# Shaping a minibinder against a fungal 5-hydroxyisourate hydrolase

The target was a fungal 5-hydroxyisourate hydrolase, an enzyme of uric acid breakdown. The site comprised several strands and their neighboring loops, including the C-terminal tail, and the binder was a 64-residue miniprotein.

Target sequence: MSAPARPFITCHVLETVSGRPAPDMRVTLSLLSPKRSNLSSPTTFTATTNSDGRVTAWQSTNDSGTSDLKSDEQMNWSLVFATEEFYGKGKTFWPEVELKFCTDKDERHYHVPLLLGPWSYTTYRGS

Starting binder: QRYPNIEFVLRPRGEPFVLSPDRNILDTVLPPGITEEQLRETFRGIEAFLRYRPDATIIIRRLQ

Backbone model:
């Protein structure tokens, strides 16, 4: 089995109180626009962060990763992190964290770090 | 001044958060009613990041 290519979108969760990665967090990636006229995949992809708090591969029913995602248009995406699942009920303000972003057709990769605390979060476009 | 590039934004009305494509912009989101202790904890993290990226622009978004 060959090593998979890096997907077009990756993310990373660091838990700021512990200073450690946030493993085993469910993450949902959705293509919000444009409409799927020339894509064969569903609009939603799922993953769980690994032991380093990273998502390096996505699951869908039609494809795996970024090799099948192409468009002549800018794309609008949503990442949803299952933060209450991770922290436990009553342990965070965030039932979930949603980050929306737009991708440029000329870019090859987007990395989205999330610095997550129970009462605040910080994000930026990484590399 | 210690934080020359910090900007406070007092919330959008139900507007979804949209990540900036500018890698120099750091977005921090705070809940309504954040306590003083939680706020101090948040600023410690911002200070640590600014030692790494001193020219970053920090946008602090306080939810209403």
């Amino acid at each position: 089995m060959s090593a998979p290519a890096r997907p077009f979108i990756t993310c990373h969760v660091l838990e700021t109180v512990s200073g450690r990665p946030a493993p085993d967090m469910r993450v949902t990636l959705s293509l919000l626009s444009p409409k799927r006229s020339n894509l064969s995949s569903p609009t939603t992809f799922t993953a769980t962060t690994n032991s380093d708090g990273r998502v390096t591969a996505w699951q869908s029913t039609n494809d795996s990763g970024t090799s099948d995602l192409k468009s002549d248009e800018q794309m609008n995406w949503s990442l949803v992190f299952a933060t209450e699942e991770f922290y436990g009920k009553g342990k965070t303000f965030w039932p979930e964290v949603e980050l929306k972003f737009c991708t440029d057709k000329d870019e090859r990769h987007y990395h989205v770090p999330l610095l997550l605390g129970p009462w605040s979060y910080t994000t930026y476009r990484g590399s | 001044q210690r934080y020359p590039n910090i900007e406070f934004v007092l919330r959008p009305r139900g507007e979804p958060f949209v990540l900036s494509p500018d890698r120099n912009i750091l977005d921090t989101v705070l809940p309504p009613g954040i306590t003083e202790e939680q706020l101090r904890e948040t600023f410690r993290g911002i200070e640590a990041f600014l030692r790494y990226r001193p020219d970053a622009t920090i946008i602090i978004r306080r939810l209403q």

Every structure and outcome here came from computation, and none was confirmed by experiment.

## Trial 1: S20H+L30Y+P32N

Against the starting design, S20H+L30Y+P32N was predicted to destabilize the complex severely. Binder S20 had grazed target R125, L30 had lain near target W94, W119 and S120, and P32 had rested on target F93. The variant gave no reliable binding pose, so the cause remained unclear.

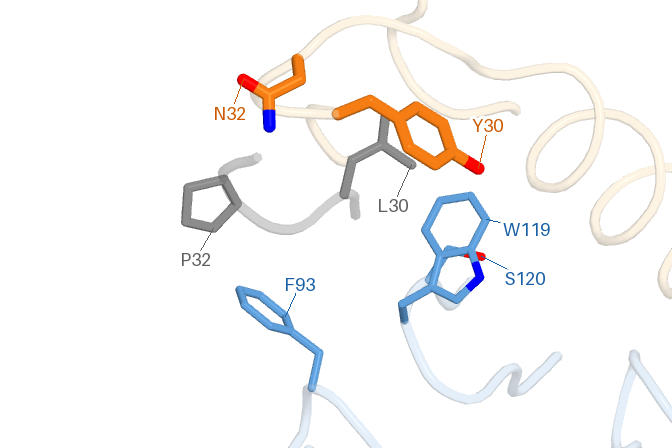
L30Y and P32N beside target F93, W119 and S120, with old side chains gray, new ones orange and target residues blue. Dashes in these pictures mark polar contacts in a single prediction; a bond that most other predictions lack is treated as absent in the text.

## Trial 2: V18W

V18W was predicted to stabilize the complex and became the running best. In this binder loop, valine had packed only against target K100, while tryptophan also reached N76 and F101. The broad indole ring probably covered surface that valine was too small to reach.

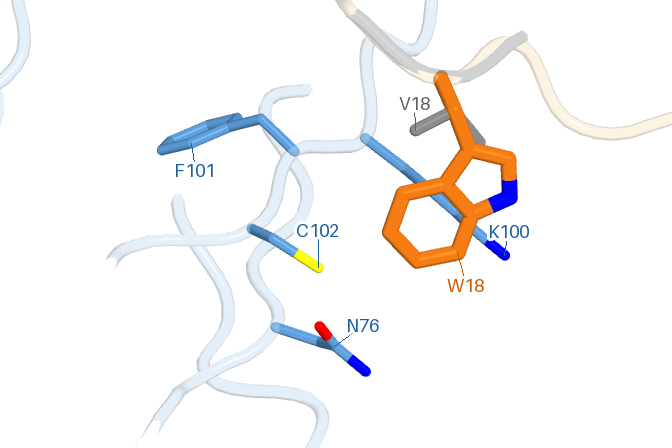
V18W with target N76, K100, F101 and C102.

## Trial 3: L19H+L26V+E41Q

L19H+L26V+E41Q left predicted stability about the same and was not kept. Binder H19 retained the backbone hydrogen bond to target K100 and met L99, but gave up F101, V112, Y124 and R125. Binder V26 lost target T122, F17 lost its contacts, and helix position 41 still only brushed target V17. The contacts did not explain why these losses cost so little.

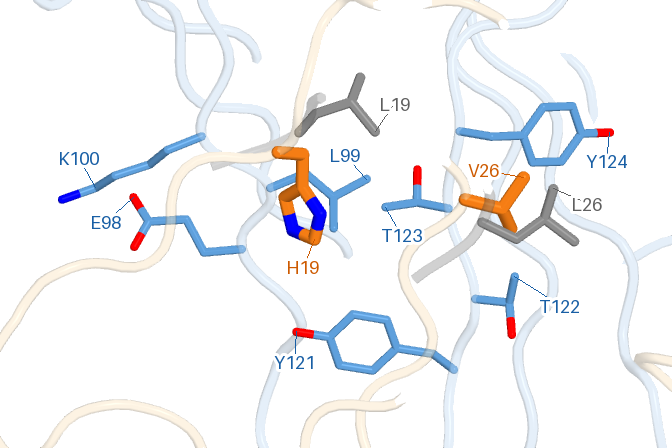
L19H and L26V near target L99, K100, T122, T123 and Y124.

## Trial 4: P21E+P32W+T42S

A large predicted destabilization followed P21E+P32W+T42S, and no dependable pose emerged. The binder's P21 backbone had hydrogen-bonded to target R125, P32 had met F93, and helix residue T42 had packed and hydrogen-bonded with S120. Removing two prolines may have loosened the loops, though no substitution was tested alone.

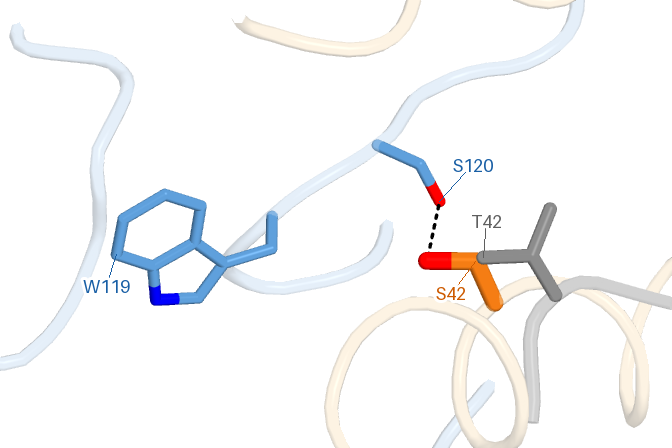
T42S beside target W119 and S120.

## Trial 5: R23A

R23A was predicted to destabilize the complex. The binder's loop arginine had packed against target R125, despite their like charges, and hydrogen-bonded to the G126 backbone. Alanine barely reached R125, suggesting that the long side chain's contacts had outweighed any repulsion.

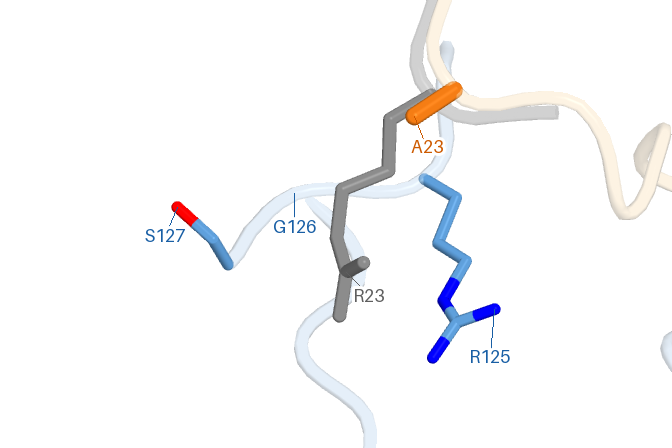
R23A with target R125, G126 and S127.

## Trial 6: W18V+D27P+V29I

With W18V+D27P+V29I, the complex was predicted to be far less stable. Binder V18 only skimmed target K100, and P16 and F17 lost their hold there too. In the binder's second strand, P27 and I29 kept backbone bonds to target T123 and Y121, but I29 lost W94. A few new contacts elsewhere did not compensate. Undoing the earlier tryptophan gain probably explained part of the drop.

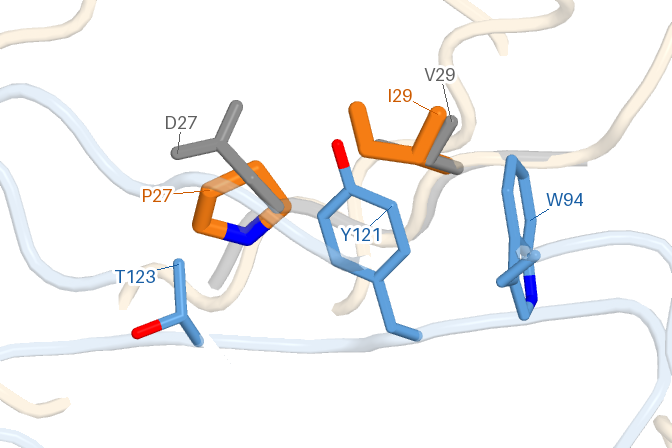
V29I and D27P with target W94, Y121 and T123.

## Trial 7: L19E+P32F+Q38W

L19E+P32F+Q38W strongly destabilized the predicted complex, leaving its pose uncertain. Binder L19 had nestled among target F101, V112 and T123 through R125, while P32 and Q38 had met F93 and W119. Burying a charge at 19 could have been costly, but either new aromatic ring might also have been responsible.

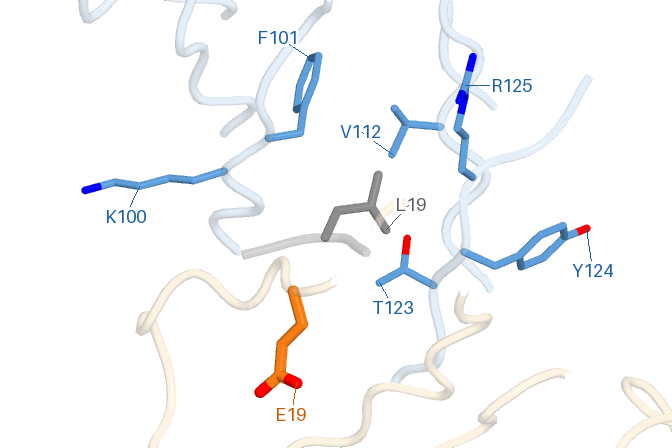
L19E, laid onto the earlier design's pose, among target K100, F101, V112, T123, Y124 and R125.

## Trial 8: V29F+L30D+Q38E

Predicted stability fell sharply with V29F+L30D+Q38E, and the binder could not be placed reliably. Its V29 had packed against target W94 and Y121, with L30 and Q38 near W119. Crowding by phenylalanine, or new charges beside the target's aromatic rings, were plausible causes.

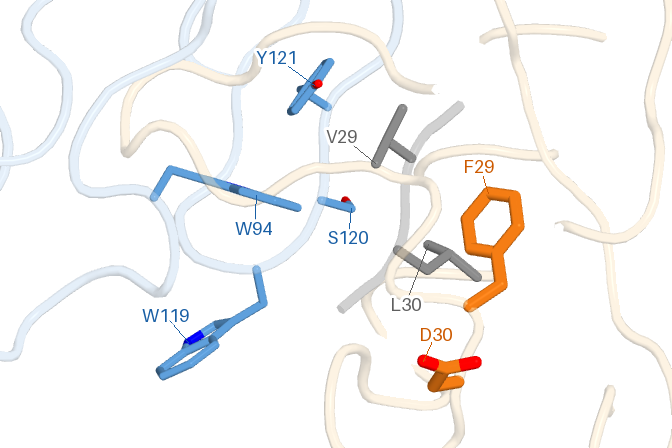
V29F and L30D, laid onto the earlier design's pose, near target W94, W119, S120 and Y121.

## Trial 9: L30V

L30V was predicted to stabilize the complex and joined W18 in the running best. Both side chains made only glancing contact with target W94, W119 and S120, so contacts did not explain the gain. Valine's preference for strands may have steadied this part of the binder.

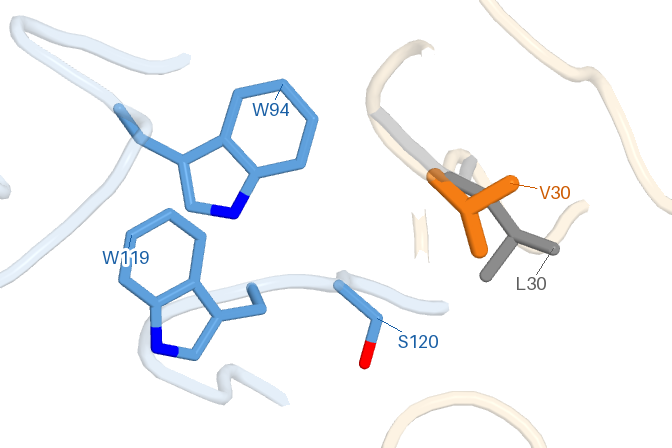
L30V beside target W94, W119 and S120.

## Trial 10: F49I

F49I made no appreciable difference to predicted stability and was set aside. From the binder's helix, isoleucine packed against target L115 and Y124 as phenylalanine had. An aromatic ring seemed unnecessary here.

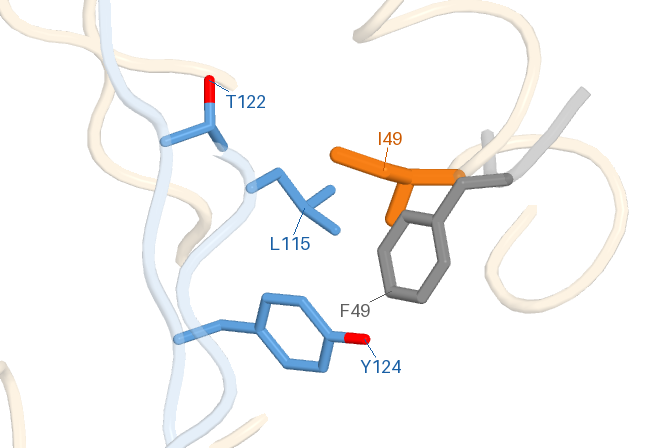
F49I with target L115, T122 and Y124.

## Trial 11: T28I

Predicted stability held level with T28I, so the running best stood. This binder strand position traded a hydrogen bond to target T122 for packing against it, while binder V29 lost touch with W94. Nonpolar contact apparently could substitute for the polar one.

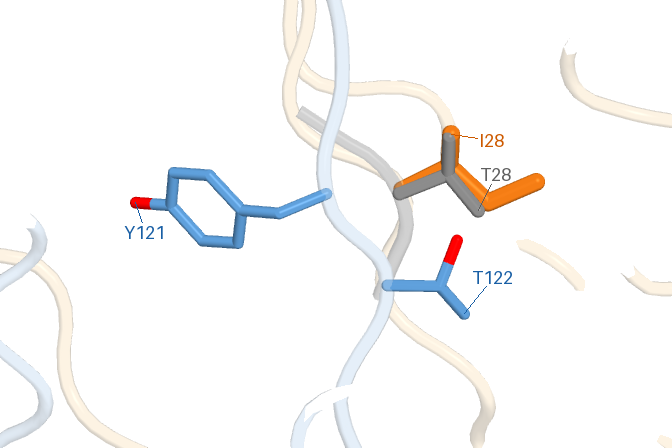
T28I beside target Y121 and T122.

## Trial 12: P31E+P32V+E41L

P31E+P32V+E41L was predicted to destabilize the complex greatly and yielded no trustworthy pose. Binder P31 had lain against target F93, W94 and W119, and P32 against F93, whereas E41 was peripheral. Proline rings stack well on aromatics and stiffen loops, making their removal a likely, though unisolated, cause.

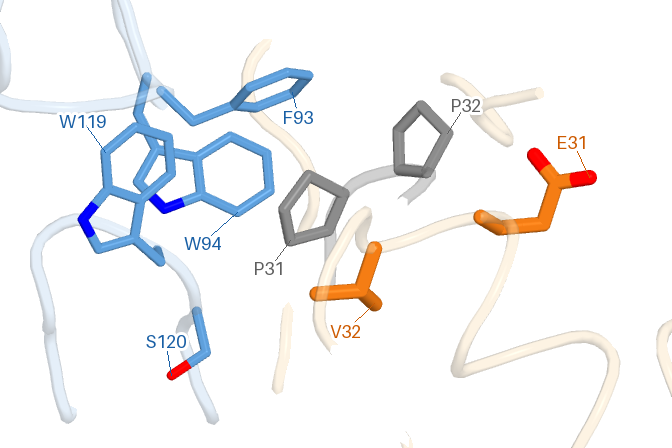
P31E and P32V, laid onto the earlier design's pose, near target F93, W94, W119 and S120.

## Trial 13: R23Y

R23Y neither stabilized nor destabilized the predicted complex noticeably, and arginine stayed. The binder's tyrosine lost the bond to target G126 but packed and hydrogen-bonded with R125, without charge repulsion. Taken with alanine, this suggested that reach and hydrogen bonding mattered more than charge.

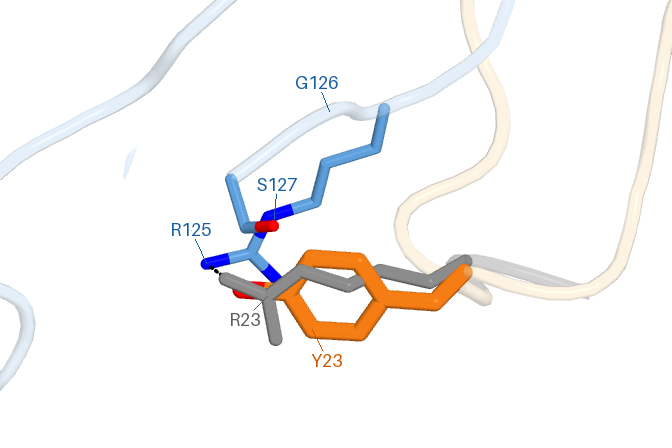
R23Y with target R125, G126 and S127.

## Trial 14: W18R+V29I+I46V

The complex was predicted to be less stable with W18R+V29I+I46V. Binder W18 had by then covered target N76 and K100 through C102, but arginine only brushed N76 and K100. Binder I29 again missed target W94, helix residue V46 withdrew from L115 and T122, and L19 lost R125. Reduced packing probably accounted for the decline, with no single substitution isolated.

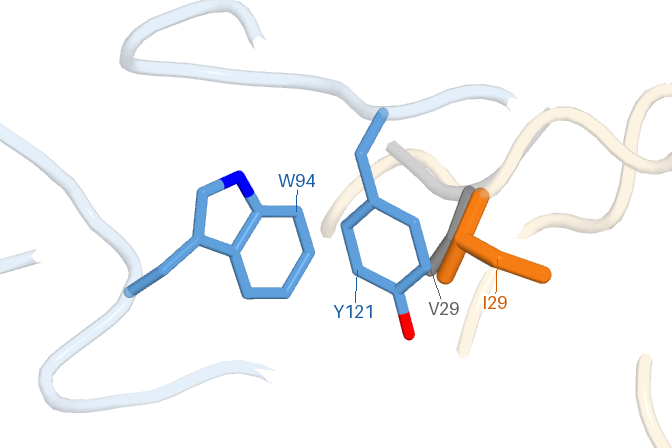
V29I with target W94 and Y121.

## Trial 15: F17V+L19I+F49L

F17V+L19I+F49L was predicted to stabilize the complex, and all three entered the running best. Binder V17 kept its backbone bond to target K100 but released L99 and T123. Binder I19 retained leucine's contacts and added target L99, while L49 kept L115 and lost Y124. The loop may have fitted more snugly, but the credit belonged to the set.

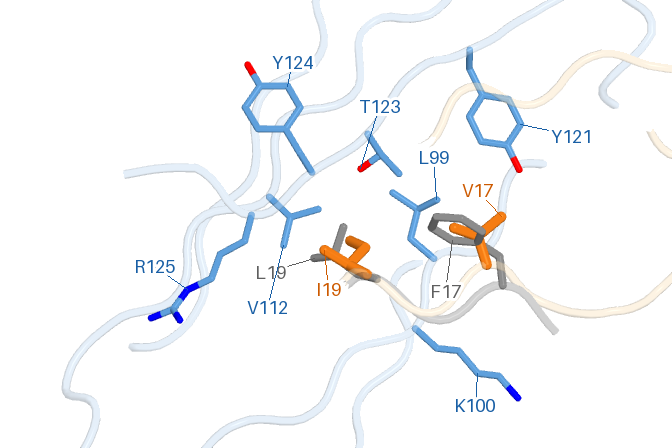
L19I and F17V near target L99, K100, V112, T123, Y124 and R125.

## Trial 16: G14R

G14R left the predicted complex about as stable as before and was dropped. Neither residue at this binder loop position made lasting contact with the target, which probably explained the indifference.

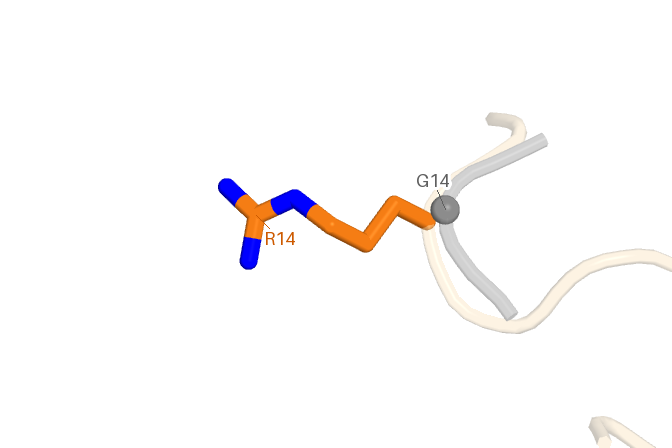
G14R, with no target residue close enough to be drawn.

## Trial 17: D27L+Q38R+I46L

A predicted stabilization came with D27L+Q38R+I46L, which was carried forward. Binder L27 kept the backbone bond to target T123, and R38 packed on W119 as glutamine had. L46 grazed target T122, where I46 had no longer made steady contact. These small shifts did not explain the gain, although leucine suits strands better than aspartate, and arginine can pair favorably with tryptophan.

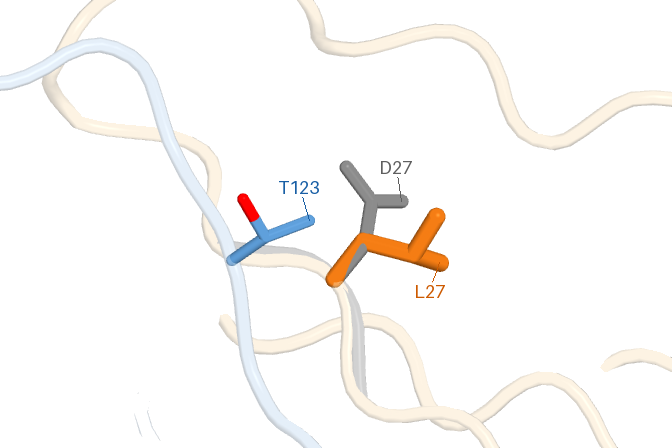
D27L beside target T123.

## What this target wants from a binder

The overall best design carried F17V+V18W+L19I+D27L+L30V+Q38R+I46L+F49L. It was predicted to form a far more stable complex than the start, with a confidently modelled interface.

Final binder: QRYPNIEFVLRPRGEPVWISPDRNILLTVVPPGITEERLRETFRGLEALLRYRPDATIIIRRLQ

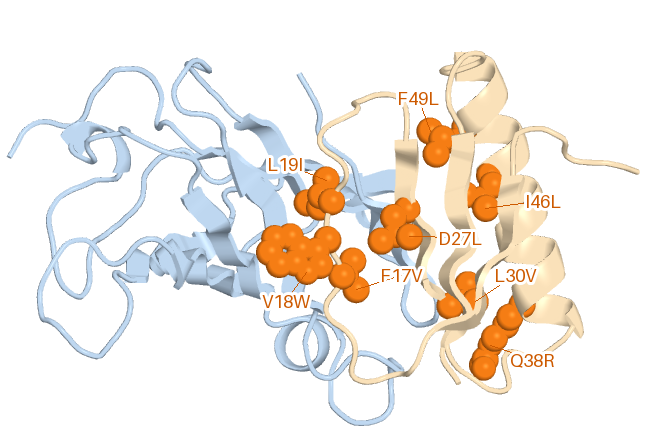
The final complex, with the target pale blue, the binder pale orange and side chains that differ from the start as orange spheres.

The predictions favored a binder held by backbone hydrogen bonds, from its positions 17 and 19 to target K100, and from 27 and 29 to target T123 and Y121. Around that frame, they favored tryptophan at 18 over target N76, K100 and F101, and a branched hydrophobic residue at 19, although histidine was tolerated in one combination. Position 23 did best with a long, hydrogen-bonding side chain beside target R125.

At the target's aromatic patch of F93, W94 and W119, the preferred arrangement was binder valines at 29 and 30, prolines at 31 and 32, and arginine or glutamine at 38. Binder positions 14, 28 and 49 tolerated the alternatives tried.

The predictions argued most directly against valine at binder position 18 and alanine at 23. Replacing P31, P32 or V29, or placing acids at 19, 30 or 38, also looked worth avoiding, though those warnings came only from combined substitutions.